# Reshaping a nanobody against a DsrE family protein

The surface this nanobody covers on its target, a DsrE family protein from Weissella soli, is made of helices and neighbouring loops, where acidic side chains lie among nonpolar ones. All structures and binding effects described here come from computation rather than experiment.

Target sequence: MDVIFHIDETIKWPTVLSNLKHMNEWYKQTGTTGTIELLINGEAVEQAMKASDVNFTEMIDRNIKIAVCQNSLDQRQIAKEDLKDAVSLVVPSGVVELAIKQQQGYSYIKP

Starting nanobody: DVQLVESGGGLVQPGGSLRLSCAASESTLSRYTIAWYRQGPGEQRELVAVISKKGDTKYADSVKGRFTISRDNAKNMVYLLMSNLRPEDTAVYYCNRLYMRPWGQGTQVTVSS

Co-folded model of the target and the binder:
Amino acid sequence: MDVIFHIDETIKWPTVLSNLKHMNEWYKQTGTTGTIELLINGEAVEQAMKASDVNFTEMIDRNIKIAVCQNSLDQRQIAKEDLKDAVSLVVPSGVVELAIKQQQGYSYIKP
Amino acid sequence: DVQLVESGGGLVQPGGSLRLSCAASESTLSRYTIAWYRQGPGEQRELVAVISKKGDTKYADSVKGRFTISRDNAKNMVYLLMSNLRPEDTAVYYCNRLYMRPWGQGTQVTVSS
């Protein structure tokens, strides 16, 4: 089962992190396999920066794929080198990434 | 670079009120989700209140019903109105963009018992 989580508001980080944790635990408990991706766009890309206190370590430990929207970075003048090392990839457009993954059968979750 | 400056702290009696102010010198605060944090003696810094770009608010349980975060985008200010203050509210108070570094100097609030 493949899922893509979406965060675009900074205030949602605690909820999104909690939901990612619970989804991973359910995968482990049920023996479910597949990709868990987090797509970050809008203002939430600020917390993908090294200068942010949001801890990405648990997502890395749970093998969660972290994708960041290039358009959102450009709008905020954030360079790729300022992103946390944990960021798996930067996609040209967050909305396009969401559409492509849903077309590939990913379930969309916006907490 | 976004620099935020806290002010409005002081010494207050239990049950009293204070309004803290958060100002930006070079940036428009209306673009950001802003938070107030506090750090008491020997304690870790804790999140107290959050206000989103759209004005949605969230509070720590310890201050809910007593503290009010607000923003005035025309004045480029964010405020924390603290009412019914208790000795446990004694701390250095900081404002910042939610979950971002670096931190300002903060403003000291002291509630005498």

Numbering runs sequentially along each chain, following no antibody scheme. At the start, the binder's CDR1 meets target E43 and E46, CDR2 lies by target I11 and R76, and CDR3 stretches from the target helix bearing T10 and W13 to the loop around S52.

## R97H

What happens when histidine replaces this CDR3 arginine? R97H ranks better than the start and is carried forward. The arginine forms a salt bridge with target E46, whereas histidine hydrogen-bonds to that glutamate and rests against it. Elsewhere, binder R31 gains a hydrogen bond to the backbone of target Q75, and binder T33 and K53 gain contacts with target E43. The shorter side chain may let the neighbouring loops settle closer.

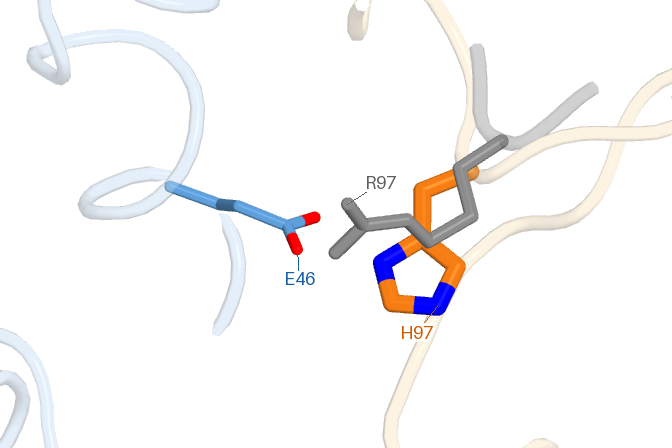
R97H beside target E46, with the old side chain gray, the new one orange and the target blue. In every panel, a dashed line is a polar contact in that particular model; the description keeps to bonds found in a majority of the models.

## Y99L

Can leucine stand in for the tyrosine in CDR3? Y99L ranks far worse and is dropped. The tyrosine nestles among target T10, W13, P14, Q47 and V54, with backbone-mediated hydrogen bonds to S52 and D53. The leucine variant cannot be placed reliably on the target, suggesting that nonpolar character alone is not enough here.

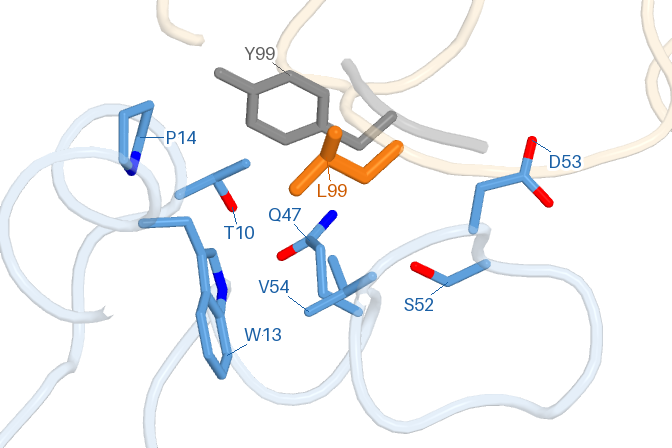
Y99L with target T10, W13, P14, Q47 and V54.

## K53S

How does the design respond to serine in place of this CDR2 lysine? The modelled interface improves, and K53S is kept. Lysine leans on target E43 but brings its positive charge near target R76. Serine hydrogen-bonds to E43, and binder T33 now touches target T10. Relief of charge repulsion is a plausible reason for the gain.

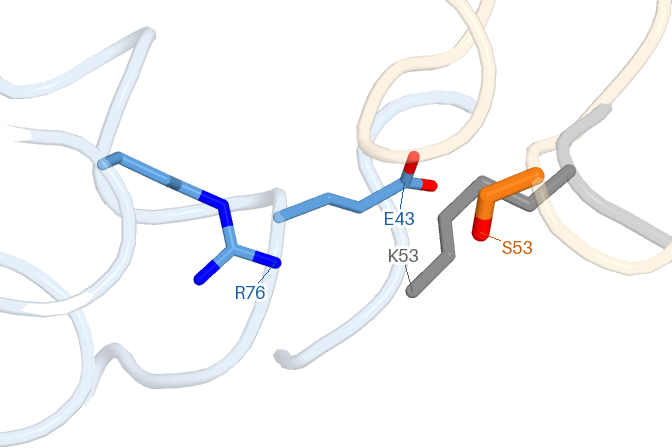
K53S with target E43 and R76.

## Y99N

What about a polar amide at binder position 99? Y99N is predicted to be severely damaging, so tyrosine stays. No dependable binding arrangement emerges. Asparagine can form hydrogen bonds, but probably cannot cover target W13, P14 and V54 as the broad ring does.

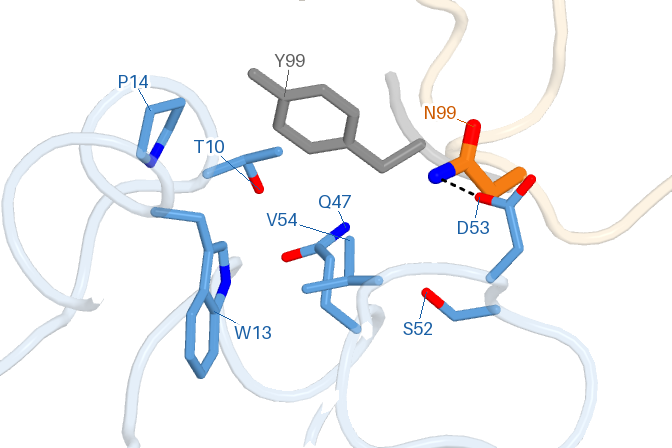
Y99N with target T10, W13, P14, Q47 and V54.

## T33S

Does the methyl group of this CDR1 threonine matter? T33S ranks about level with the best design so far and is not adopted in this trial. Serine preserves the hydrogen bonding to target E43 and gives up the contact with target T10, which apparently contributes little.

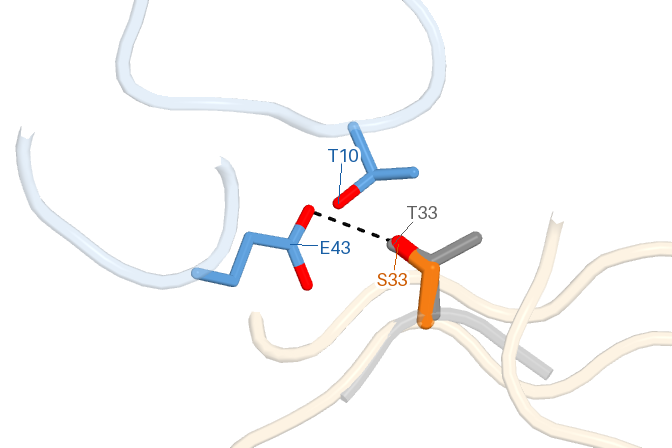
T33S with target T10 and E43.

## K54R

What does exchanging lysine for arginine do at CDR2 position 54? K54R leaves the ranking essentially unchanged and is set aside. Lysine only grazes target E9, while arginine lies against it and forms salt bridges with target D8 and E9. It also approaches the positive target K110, which may offset those attractions.

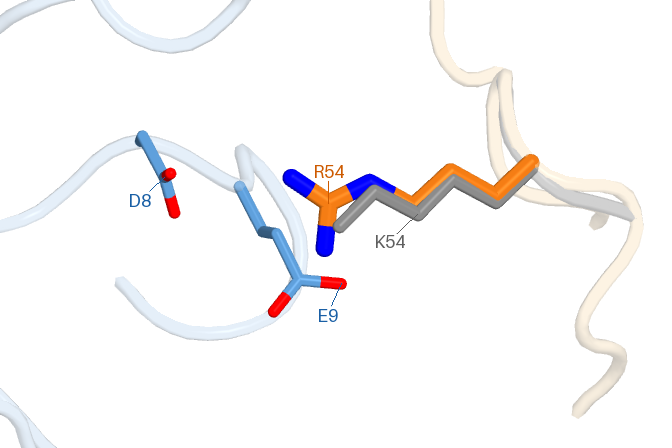
K54R with target D8 and E9.

## D56E

Does lengthening an acidic side chain in CDR2 make a difference? D56E is predicted to be tolerated without benefit, so aspartate stays. Either acid sits near the negative target E9, leaving that mismatch in place. Binder R31 also comes near the similarly charged target R76.

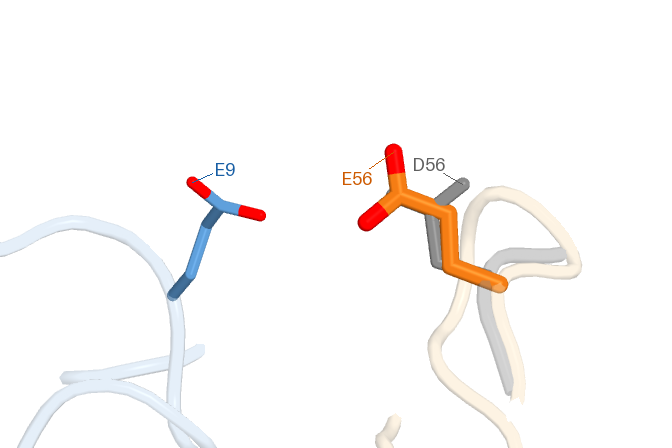
D56E with target E9.

## V50Y

How does an aromatic ring fare in place of this CDR2 valine? V50Y ranks about the same and is not kept. In the best design so far, valine merely brushes target I11. Tyrosine makes fuller contact, but binder K58 loses its own contact with I11, so one interaction seems to replace another.

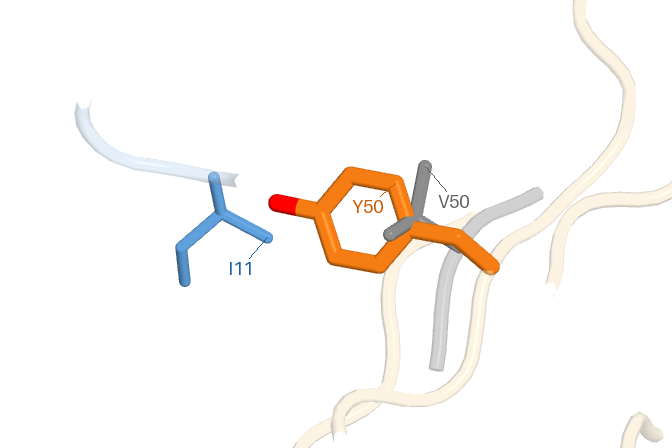
V50Y with target I11.

## T28S+Y32F+T33S

What follows from trimming three CDR1 side chains together? T28S+Y32F+T33S is expected to enhance affinity, and all three changes join R97H and K53S in the best design so far.

Binder position 28 has no lasting contact with the target before or after. Phenylalanine lies against target E46 and R76 as tyrosine does, so those contacts need no hydroxyl. Binder S33 again keeps the hydrogen bonds to target E43 and loses target T10, while binder R31 comes near the charge of target R76. These contacts do not explain the gain, and no single change can be credited, although T33S alone makes little difference.

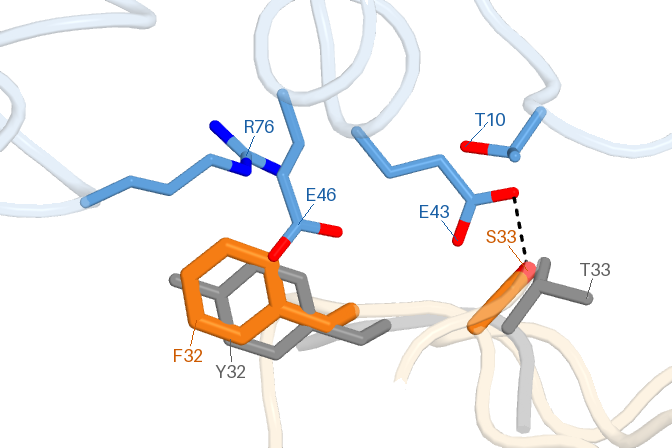
Y32F+T33S with target T10, E43, E46 and R76.

## L98F

How does phenylalanine compare with leucine in CDR3? The modelled interface deteriorates sharply with L98F, and leucine is retained. Both residues touch target T10 and I11 and share a backbone-mediated hydrogen bond with target Q47. However, the adjacent binder Y99 loses contact with target W13, hinting that the larger ring disturbs its neighbour's fit.

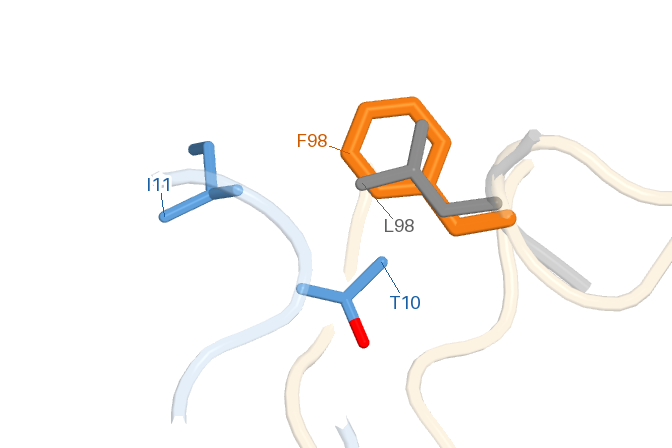
L98F with target T10 and I11.

## R31S+D56R+M100W

What if each CDR receives one change? R31S+D56R+M100W ranks much lower and is discarded. In CDR1, serine stays in contact with target R76 without arginine's repulsion, but loses target Q75. In CDR2, arginine turns the mismatch with target E9 into a salt bridge. In CDR3, tryptophan keeps methionine's contacts with target E46, M49, A51 and S52 but loses Q47, and binder R101 loses its salt bridge to target D53. Disruption of CDR3 may outweigh the better charge pairing elsewhere, though the changes are not tested separately.

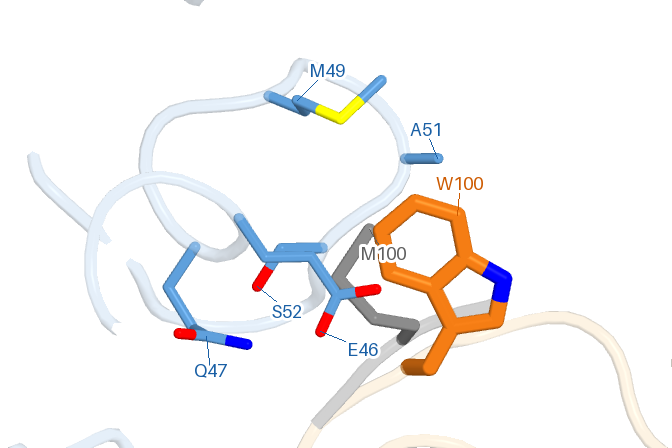
M100W with target E46, Q47, M49, A51 and S52.

## Y99S

Can serine, which also carries a hydroxyl, serve at binder position 99? Y99S is expected to reduce affinity greatly and is not kept. The prediction finds no trustworthy placement for this variant. A hydroxyl on so short a side chain presumably cannot replace a ring spanning target T10, W13, P14 and V54.

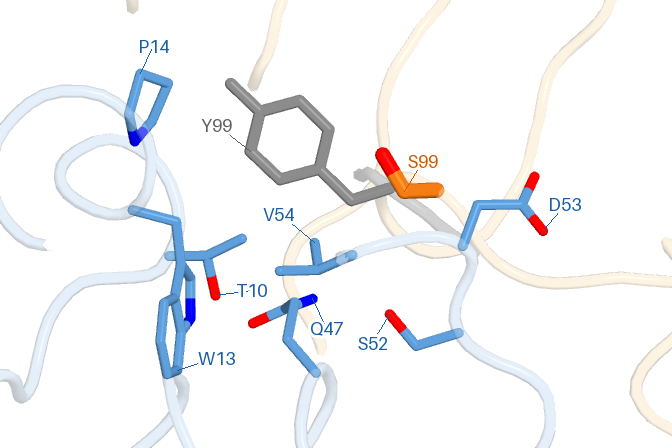
Y99S with target T10, W13, P14, Q47 and V54.

## Y99E

How does the longer, charged glutamate do at the same position? Y99E ranks far lower, and tyrosine remains. The backbone-mediated hydrogen bonds to target S52 and D53 survive, as does contact with V54, but those with target T10, W13, P14 and Q47 vanish. This suggests that backbone pairing needs the support of the ring's packing.

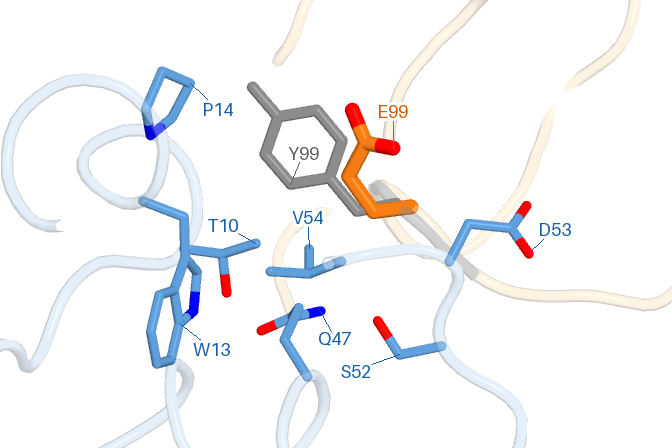
Y99E with target T10, W13, P14, Q47, S52, D53 and V54.

## R31V+L98P+R101D

What comes of replacing two arginines and putting proline into CDR3? R31V+L98P+R101D is predicted to be highly damaging and is dropped. Valine still touches target R76 but loses the hydrogen bond there and the contact with Q75. Proline keeps target T10 and Q47 but loses I11. Aspartate retains backbone pairing with target A51, yet forfeits the hydrogen bond to target K50 and faces target D53 with a like charge instead of a salt bridge. Contacts of binder S33, V50 and S53 shift too. The charge reversal is a likely contributor, but its share is unknown.

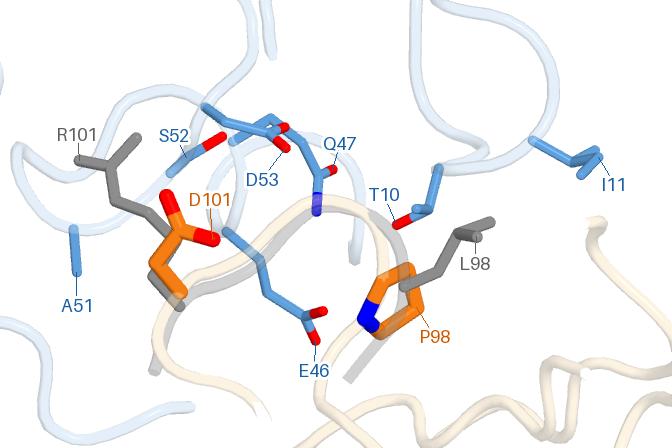
L98P+R101D with target T10, I11, Q47, A51 and D53.

## F32W+Y99S+R101Y

What happens when aromatic rings are redistributed across CDR1 and CDR3? F32W+Y99S+R101Y ranks far worse and is set aside. The replaced residues touch target E46 and R76, the patch around W13, and D53, respectively; the variant's position is too uncertain to assign new contacts. Y99S causes a large drop by itself, and the added rings do not rescue it.

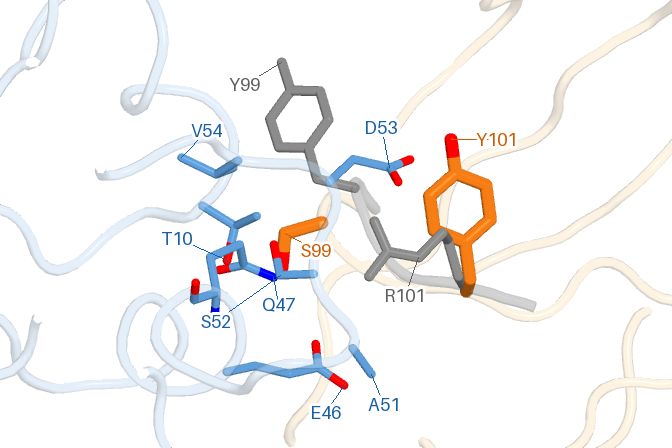
Y99S+R101Y, with the variant laid onto the earlier design's pose, near target T10, Q47, A51, D53 and V54.

## M100K

Can lysine take over from the similarly long methionine in CDR3? With M100K the modelled interface deteriorates greatly, so methionine stays. It lies along target E46, Q47, M49, A51 and S52, whereas the lysine variant yields no convincing complex. Burying a charge here probably costs more than the nearby target E46 can repay.

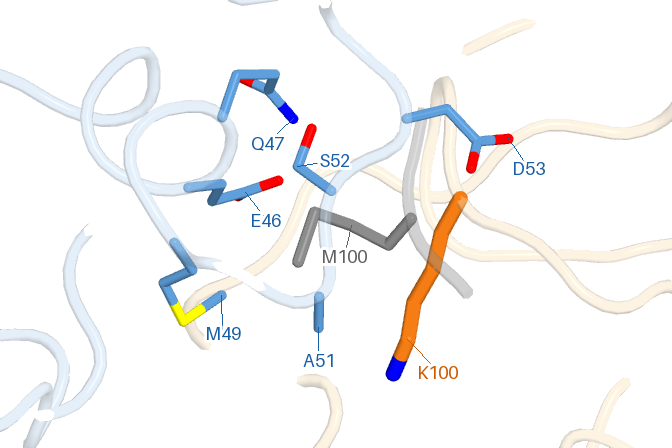
M100K with target E46, Q47, M49, A51 and S52.

## S53D

What does a negative charge do at CDR2 position 53? S53D is predicted to be tolerated, with no clear gain, and serine is retained. Aspartate forms a salt bridge with target R76 and keeps the backbone-mediated hydrogen bond to target E43, but trades serine's other hydrogen bond for a like-charge contact with that glutamate. The effects appear to cancel.

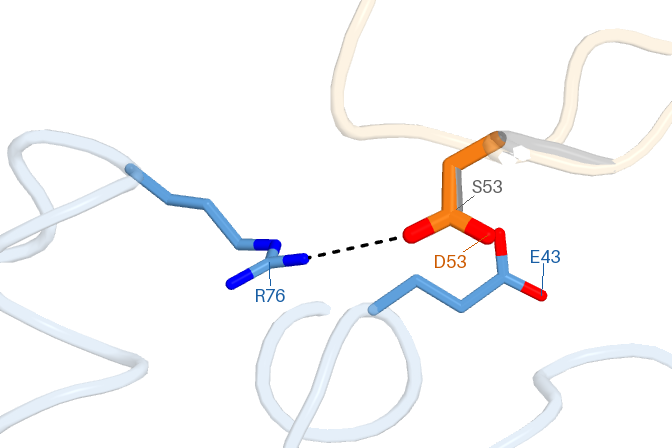
S53D with target E43 and R76.

## The resulting design

The best design overall carries T28S+Y32F+T33S+K53S+R97H. It ranks far better than the start, and its interface is predicted with confidence.

Final nanobody: DVQLVESGGGLVQPGGSLRLSCAASESSLSRFSIAWYRQGPGEQRELVAVISSKGDTKYADSVKGRFTISRDNAKNMVYLLMSNLRPEDTAVYYCNHLYMRPWGQGTQVTVSS

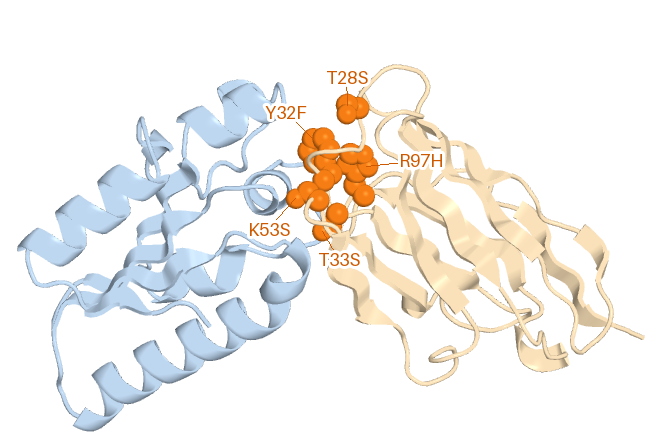
The whole final complex, with the target pale blue, the binder pale orange and the side chains that differ from the start as orange spheres.

## What this target wants from a binder

The predictions favor an interface carried by CDR3: tyrosine at 99 against target W13, P14 and V54, flanked by leucine at 98 and methionine at 100. Arginine at 101 complements target D53, although it is only varied alongside other changes.

Around target E43 and E46, they favor compact hydrogen-bonding residues: histidine at binder position 97, serine or threonine at 33, and serine or aspartate at 53, with phenylalanine at 32 lying against target E46 and R76. Binder positions 50, 54 and 56 accept the single changes tried without benefit.

They argue against removing the ring at binder position 99, adding one at 98, or placing lysine at 53 or 100. A new salt bridge is no assurance of higher predicted affinity on this surface, where a partner of opposite charge often has a repelling neighbour.